Target, a PsbP C-terminal domain-containing protein from Bacillota (possibly a single domain of it): MFKRFLEGLFLLCLIAGGFYWYSSSYNLTPNTALFALATADDQHYSDYALEFTCPDGWQVSKEEVEGKEILHHVTYIDPGGRSHGFVQIWAASKPLEKFLKESLNSPADVDLVKNLNMKPCQLGTKEGYLVSYERSAKDQVVAKEFFFVRDKCIYRISLFVKEGNWSENDEEVFNELVSSLTVKY

Starting minibinder, 66 residues: MLTEEERRRRRFLNSEYFLYKFLVKKARELRESGRFTPAARAELEEIAENPFVDPEIREEAREVLR

The predicted pose of the binder on its target:
Amino acid sequence: MFKRFLEGLFLLCLIAGGFYWYSSSYNLTPNTALFALATADDQHYSDYALEFTCPDGWQVSKEEVEGKEILHHVTYIDPGGRSHGFVQIWAASKPLEKFLKESLNSPADVDLVKNLNMKPCQLGTKEGYLVSYERSAKDQVVAKEFFFVRDKCIYRISLFVKEGNWSENDEEVFNELVSSLTVKY
Amino acid sequence: MLTEEERRRRRFLNSEYFLYKFLVKKARELRESGRFTPAARAELEEIAENPFVDPEIREEAREVLR
Repeated sequence: MFKRFLEGLFLLCLIAGGFYWYSSSYNLTPNTALFALATADDQHYSDYALEFTCPDGWQVSKEEVEGKEILHHVTYIDPGGRSHGFVQIWAASKPLEKFLKESLNSPADVDLVKNLNMKPCQLGTKEGYLVSYERSAKDQVVAKEFFFVRDKCIYRISLFVKEGNWSENDEEVFNELVSSLTVKY
Repeated sequence: MLTEEERRRRRFLNSEYFLYKFLVKKARELRESGRFTPAARAELEEIAENPFVDPEIREEAREVLR
């Protein structure tokens, strides 16, 4: 009896240790060292194609993207790493609604994209589609995106939140990203 | 074997791709400026070993780590 109690306690310690190790090994809570690489006071981003405003302290960078589908990509990241997103310009090879359905509502992606909501929406002077969904791969992500078309290009503004709860502050950030976006070309 | 449309769809859905690409780029900038701390190195090592990170980004991370 005493020996089996010690065996049970030992197994419990192994399970707890394994869980702690697993959590530590797979903890994707953003590491502050990389996220704090740049100090940025003003997050007004501008390049030859577009401009927009991010919250104070966010990092913003244009990224090169392979392929022919994404013509332009600008990443923004919250310094805590809780949220991130981008503005993208896609080559429009099909009507926006079809593009969105093929990208987000495929039977092959039923395990990845959940609670998909797509609706026509006008935000400021931009008329397009407001899209929200949850995505699961390694991390649970709540996504809100706005898509609109201009001059045969699809513009995508996205905000992804890792904690799985979309707050009022997230809504305000998303709305400011969309309203501040100016297409220069 | 993936079709071009399947690759496009995966690229569309893989928002973490751009997050990790950005983080590796920042790590490289730290290294080039002489500010690559042990903490930053440890974070980059986690990216290089994370199976959910695209292989090309893992390779970029390893290049920065040397």

The site is a β-sheet face bordered by helices and loops. The binder's first helix lies by target Glu69 and Trp90, and the following loop sets binder Phe12 among target Trp90, Phe99 and Phe147. The second helix crosses the sheet, and the third reaches target Ala33 and Leu34. All structures and outcomes here come from computation, not measurement.

## Candidate 1: Lys26Arg

Binder Lys26, in the second helix, only grazes target Gln59. Arginine is predicted to be tolerated, with no clear gain, and is not kept. It also brushes target Leu34, Leu37 and Ala38, probably too lightly to matter.

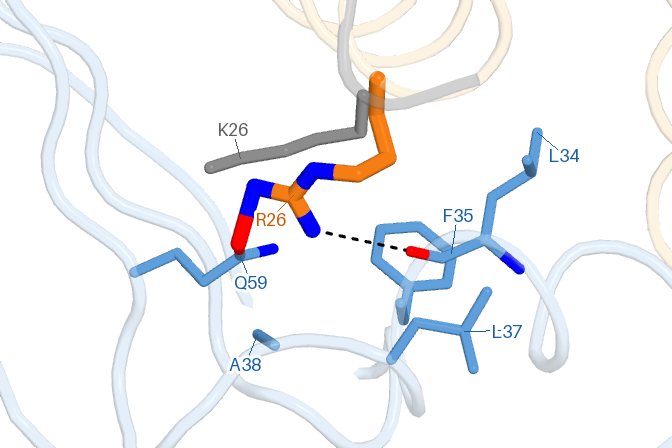
Lys26Arg, with the old side chain gray, the new one orange, and target residues including Leu34, Leu37 and Gln59 blue. In every panel, a dashed line is a polar contact in that particular model; the text follows the consensus of the predictions, so the two can differ.

## Candidate 2: Phe18Tyr + Phe22Tyr

Both second-helix rings lie on the sheet, Phe18 against target Val65, His73 and Phe86, and Phe22 against target Gln59, Ser61, Thr75 and Ile77. The pair is predicted to improve binding and is carried forward. The tyrosines largely preserve the packing, and Tyr22 hydrogen-bonds to target Gln59. Hydroxyls plausibly suit this partly polar surface, though neither substitution is tested alone.

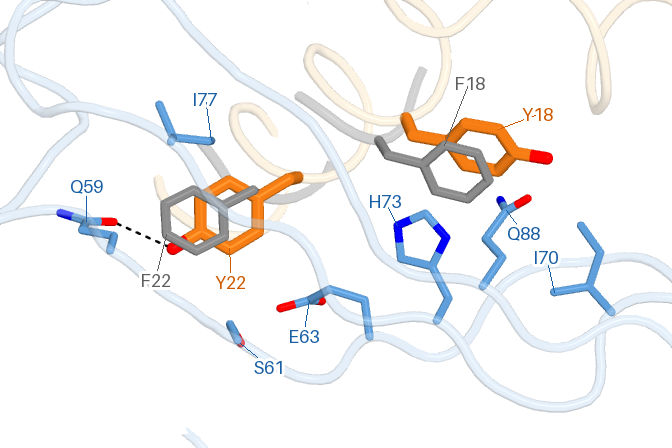
Phe18Tyr + Phe22Tyr with target Gln59, Ser61, His73 and Ile77.

## Candidate 3: Asn14Gln + Leu30Phe

In the binder's loop, Asn14 rests on target Arg135, while second-helix Leu30 has no stable target contact. This candidate is computed to be strongly unfavorable. Gln14 hydrogen-bonds to target Asp109 instead, Phe30 remains unengaged, and the binder shifts. The longer amide may pull the loop out of register.

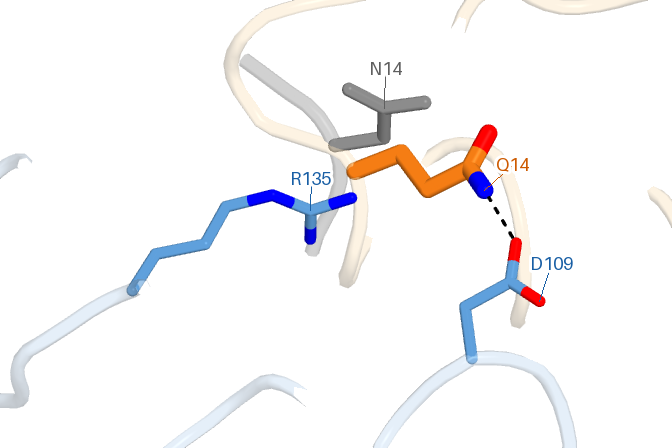
Asn14Gln with target Asp109 and Arg135.

## Candidate 4: Asn14Ser + Lys26Tyr

Here binder Asn14, against target Arg135, is shortened, and Lys26, just reaching target Gln59, becomes aromatic. The combination is expected to reduce affinity sharply. Ser14 scarcely reaches the arginine and Tyr26 gains nothing, so lost loop packing is a possible cause.

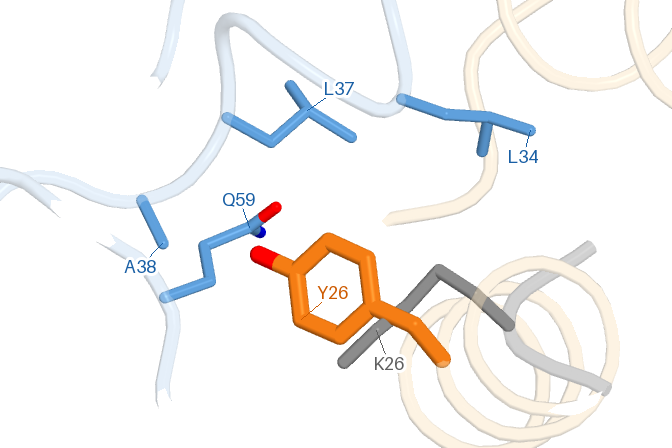
Lys26Tyr with target Leu34, Leu37, Ala38 and Gln59.

## Candidate 5: Arg9Thr + Asn14Ser

First-helix Arg9 only skims target Ser106 in the best design so far, while Asn14 leans on target Arg135. Replacing both is predicted to be very damaging. Thr9 settles against target Ser106, but Ser14 again loosens the arginine contact. Suspicion falls on position 14, although it never changes alone.

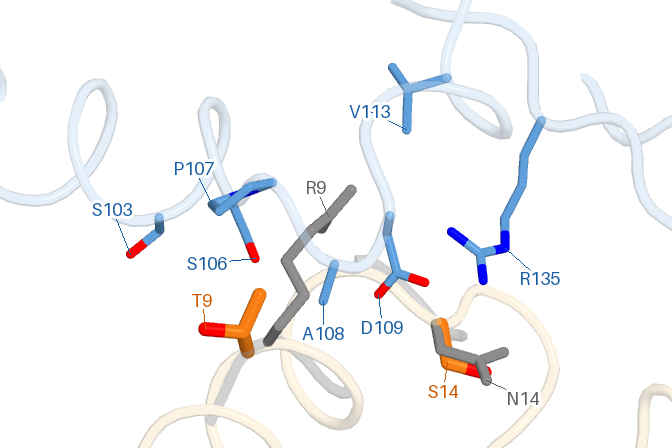
Arg9Thr + Asn14Ser with target Ser106, Asp109 and Arg135.

## Candidate 6: Phe52Tyr

Phe52, in a later binder loop, lies against target Ala137 and Lys138. Tyrosine is predicted to be advantageous and joins the best design so far. It keeps those contacts and adds target Leu112, while binder Arg8 and Arg10 gain packing on target Trp90 and Ala108, respectively. The slightly longer side chain probably fills this edge better.

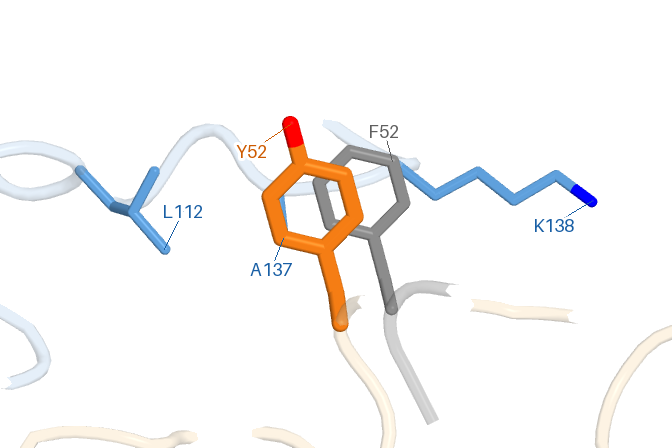
Phe52Tyr with target Leu112, Ala137 and Lys138.

## Candidate 7: Lys26Pro + Glu43Leu

Binder Lys26 hardly meets target Gln59, but third-helix Glu43 hydrogen-bonds to the backbone of target Thr32, Ala33 and Leu34. These substitutions are predicted to impair binding severely, and no reliable bound arrangement emerges. Leucine cannot cap the start of that target helix as a carboxylate can, and proline may distort the binder's second helix. Either could suffice.

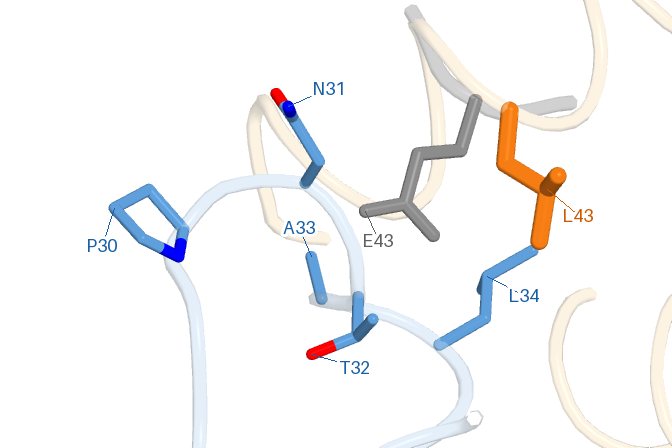
Glu43Leu, laid onto the earlier design's pose, with target Thr32, Ala33 and Leu34.

## Candidate 8: Arg9Trp + Tyr18Ser

Binder Arg9 makes a backbone hydrogen bond to target Ser106, and Tyr18 covers target Val65, His73 and Phe86. The result is computed to be highly unfavorable. Trp9 gains packing around target Ser103 and Ala108, but Ser18 retains only target His73. Uncovering the sheet likely costs more than tryptophan returns.

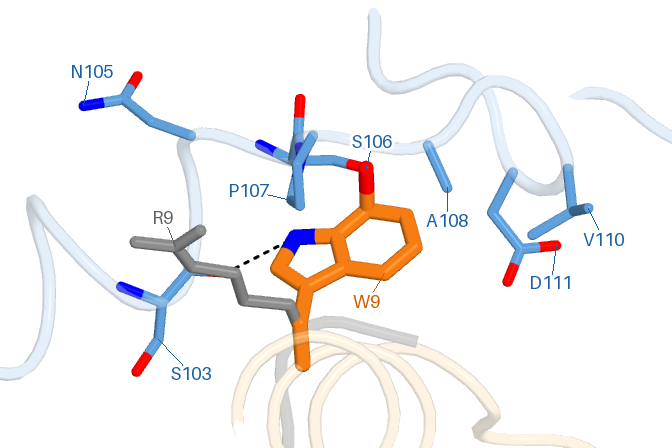
Arg9Trp with target Ser103, Ser106, Ala108 and Val110.

## Candidate 9: Glu4Pro + Arg8Leu

In the first helix, Glu4 grazes target Lys68, while Arg8 pairs with target Glu69 and touches Trp90 but sits near the target's positive Lys94. The pair is expected to enhance affinity and is kept. Pro4 meets target Glu66, and Leu8 nestles against target Gly67, Ile70 and Trp90. Binder Glu5 now bonds to the backbone of target Lys68, and binder Arg7 pairs with target Glu66. Hydrophobic packing and less repulsion may seat the helix better, and a helix's first turn generally accepts proline, but the credit cannot be divided.

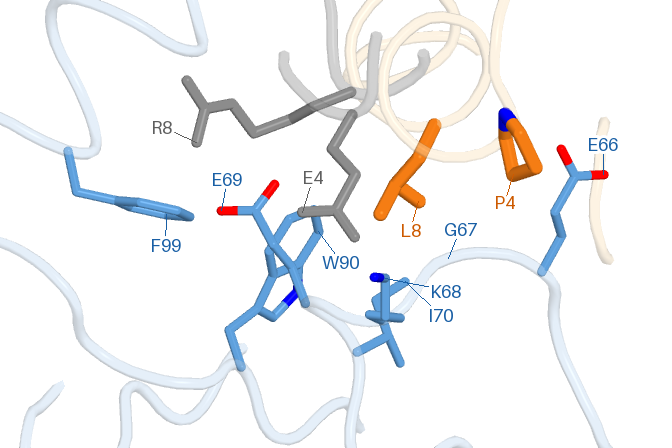
Glu4Pro + Arg8Leu with target Glu66, Gly67, Ile70 and Trp90.

## Candidate 10: Pro4Arg + Arg7Lys

Binder Pro4 and Arg7 both engage target Glu66, by packing and a salt bridge respectively. Changing them is predicted to be markedly damaging. Lys7 has no lasting partner, and Arg4 pairs with target Glu69, which loses its bridge to binder Arg9. The added charge seems to compete with an existing pairing.

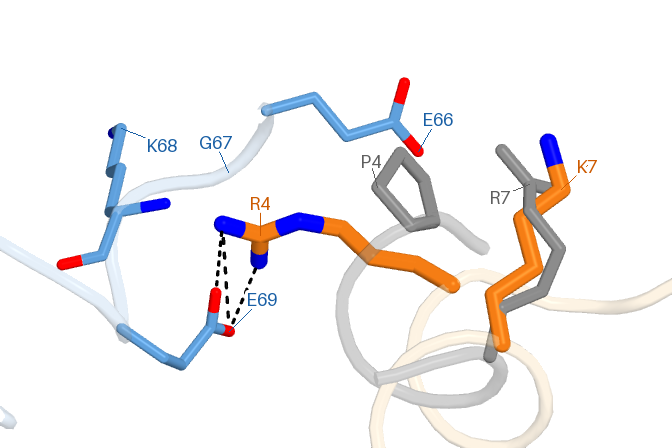
Pro4Arg + Arg7Lys with target Glu66, Lys68 and Glu69.

## Candidate 11: Leu8Lys + Ala39Leu

Binder Leu8 contacts target Gly67, Ile70 and Trp90, and third-helix Ala39 brushes target Ala33. Affinity is expected to fall steeply. Lys8 trades that packing for a salt bridge to target Glu69, again at binder Arg9's expense, while Leu39 stays peripheral. Position 8 appears better used for nonpolar packing.

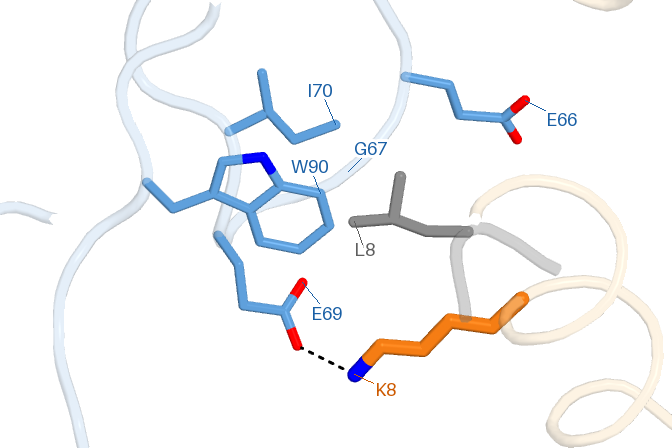
Leu8Lys with target Gly67, Glu69, Ile70 and Trp90.

## Candidate 12: Tyr22Phe + Ile57Val

Binder Tyr22 hydrogen-bonds to target Gln59, whereas fourth-helix Ile57 makes no persistent target contact. This pair is computed to be very unfavorable. Phe22 keeps most of the packing but loses the bond. That argues for the hydroxyl, though valine could also disturb the binder's own fold.

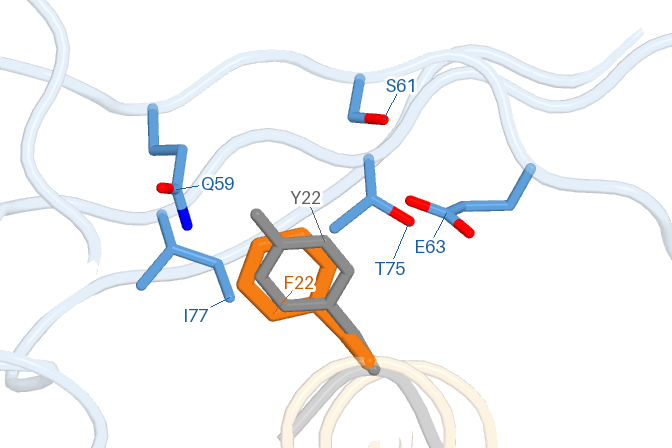
Tyr22Phe with target Gln59, Ser61, Thr75 and Ile77.

## Candidate 13: Arg9Gln + Glu16Gln

Binder Arg9 now bridges to target Glu69, bonds to Ser103 and lies on Trp90 and Phe99. Second-helix Glu16 pairs with target Arg135. Neutralizing both is predicted to impair binding greatly. The glutamines manage only packing, Gln9 on target Ser106 and Gln16 on target Val141, so the missing salt bridges are the likely cost.

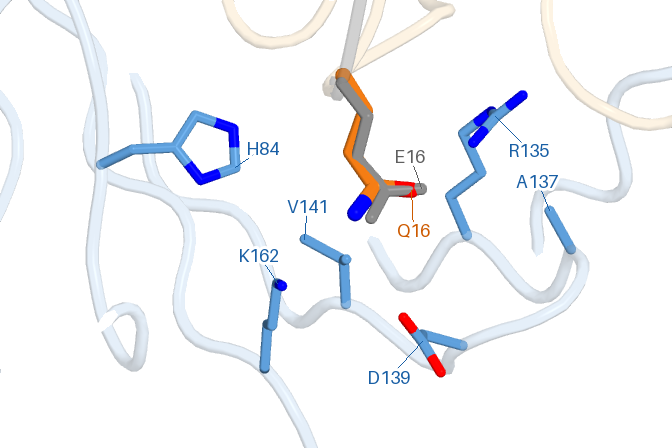
Glu16Gln with target Arg135, Asp139 and Val141.

## Candidate 14: Lys25Leu

Second-helix Lys25 lies along target Glu63 and forms a salt bridge with it. Leucine alone is predicted to be severely damaging, and the binder can no longer be placed with confidence. This acidic spot presumably needs a positive partner.

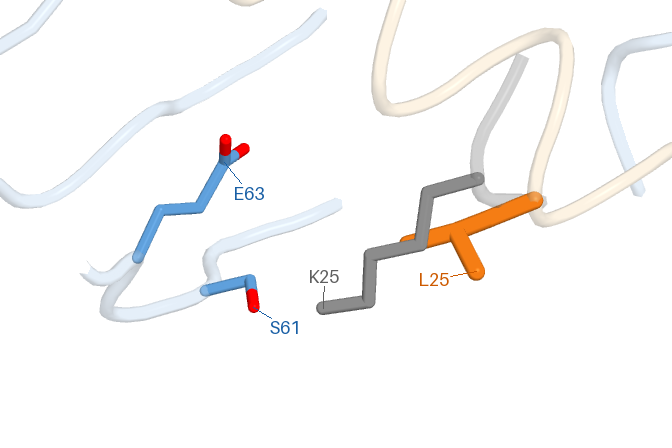
Lys25Leu with target Ser61 and Glu63.

## Candidate 15: Phe12Tyr + Lys25His

Binder Phe12 fills the pocket lined by target Trp90, Phe99, Leu104, Phe147 and Arg156, and Lys25 pairs with target Glu63. The substitutions are expected to reduce affinity drastically, leaving no trustworthy complex to inspect. A hydroxyl may fit poorly in that largely hydrophobic pocket, but losing the lysine could explain the result by itself.

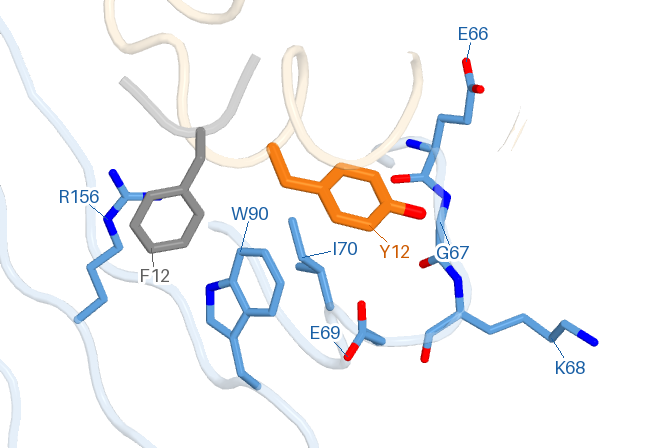
Phe12Tyr, laid onto the earlier design's pose, with target Ile70, Trp90 and Arg156.

## The best design and what the target wants

The best design overall is candidate 9, carrying Glu4Pro + Arg8Leu + Phe18Tyr + Phe22Tyr + Phe52Tyr. Its interface is confidently modelled, and it is predicted to bind far better than the start.

Final sequence: MLTPEERLRRRFLNSEYYLYKYLVKKARELRESGRFTPAARAELEEIAENPYVDPEIREEAREVLR

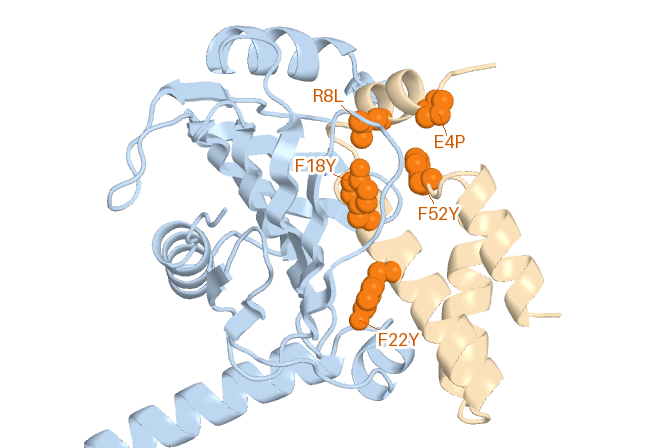
The final complex, with the target pale blue, the binder pale orange and side chains that differ from the start as orange spheres.

The predictions favor a hydrophobic center, with binder Leu8 and Phe12 around target Trp90, and tyrosines at binder positions 18, 22 and 52, where the surface is partly polar. Binder Leu13, Leu19 and Leu23 add packing but are never varied, and Pro4 fits alongside Leu8.

Around this center they favor matched polar partners, binder to target: Arg7 with Glu66, Arg9 with Glu69, Asn14 and Glu16 with Arg135, Lys25 with Glu63, and Glu43 with the backbone of Thr32 to Leu34.

They disfavor removing those charges, resizing Asn14, shrinking Tyr18, adding cations that compete for target Glu69, and placing proline mid-helix. Of these preferences, only Tyr52 and Lys25 rest on single substitutions; the rest are inferred from paired changes and modelled contacts.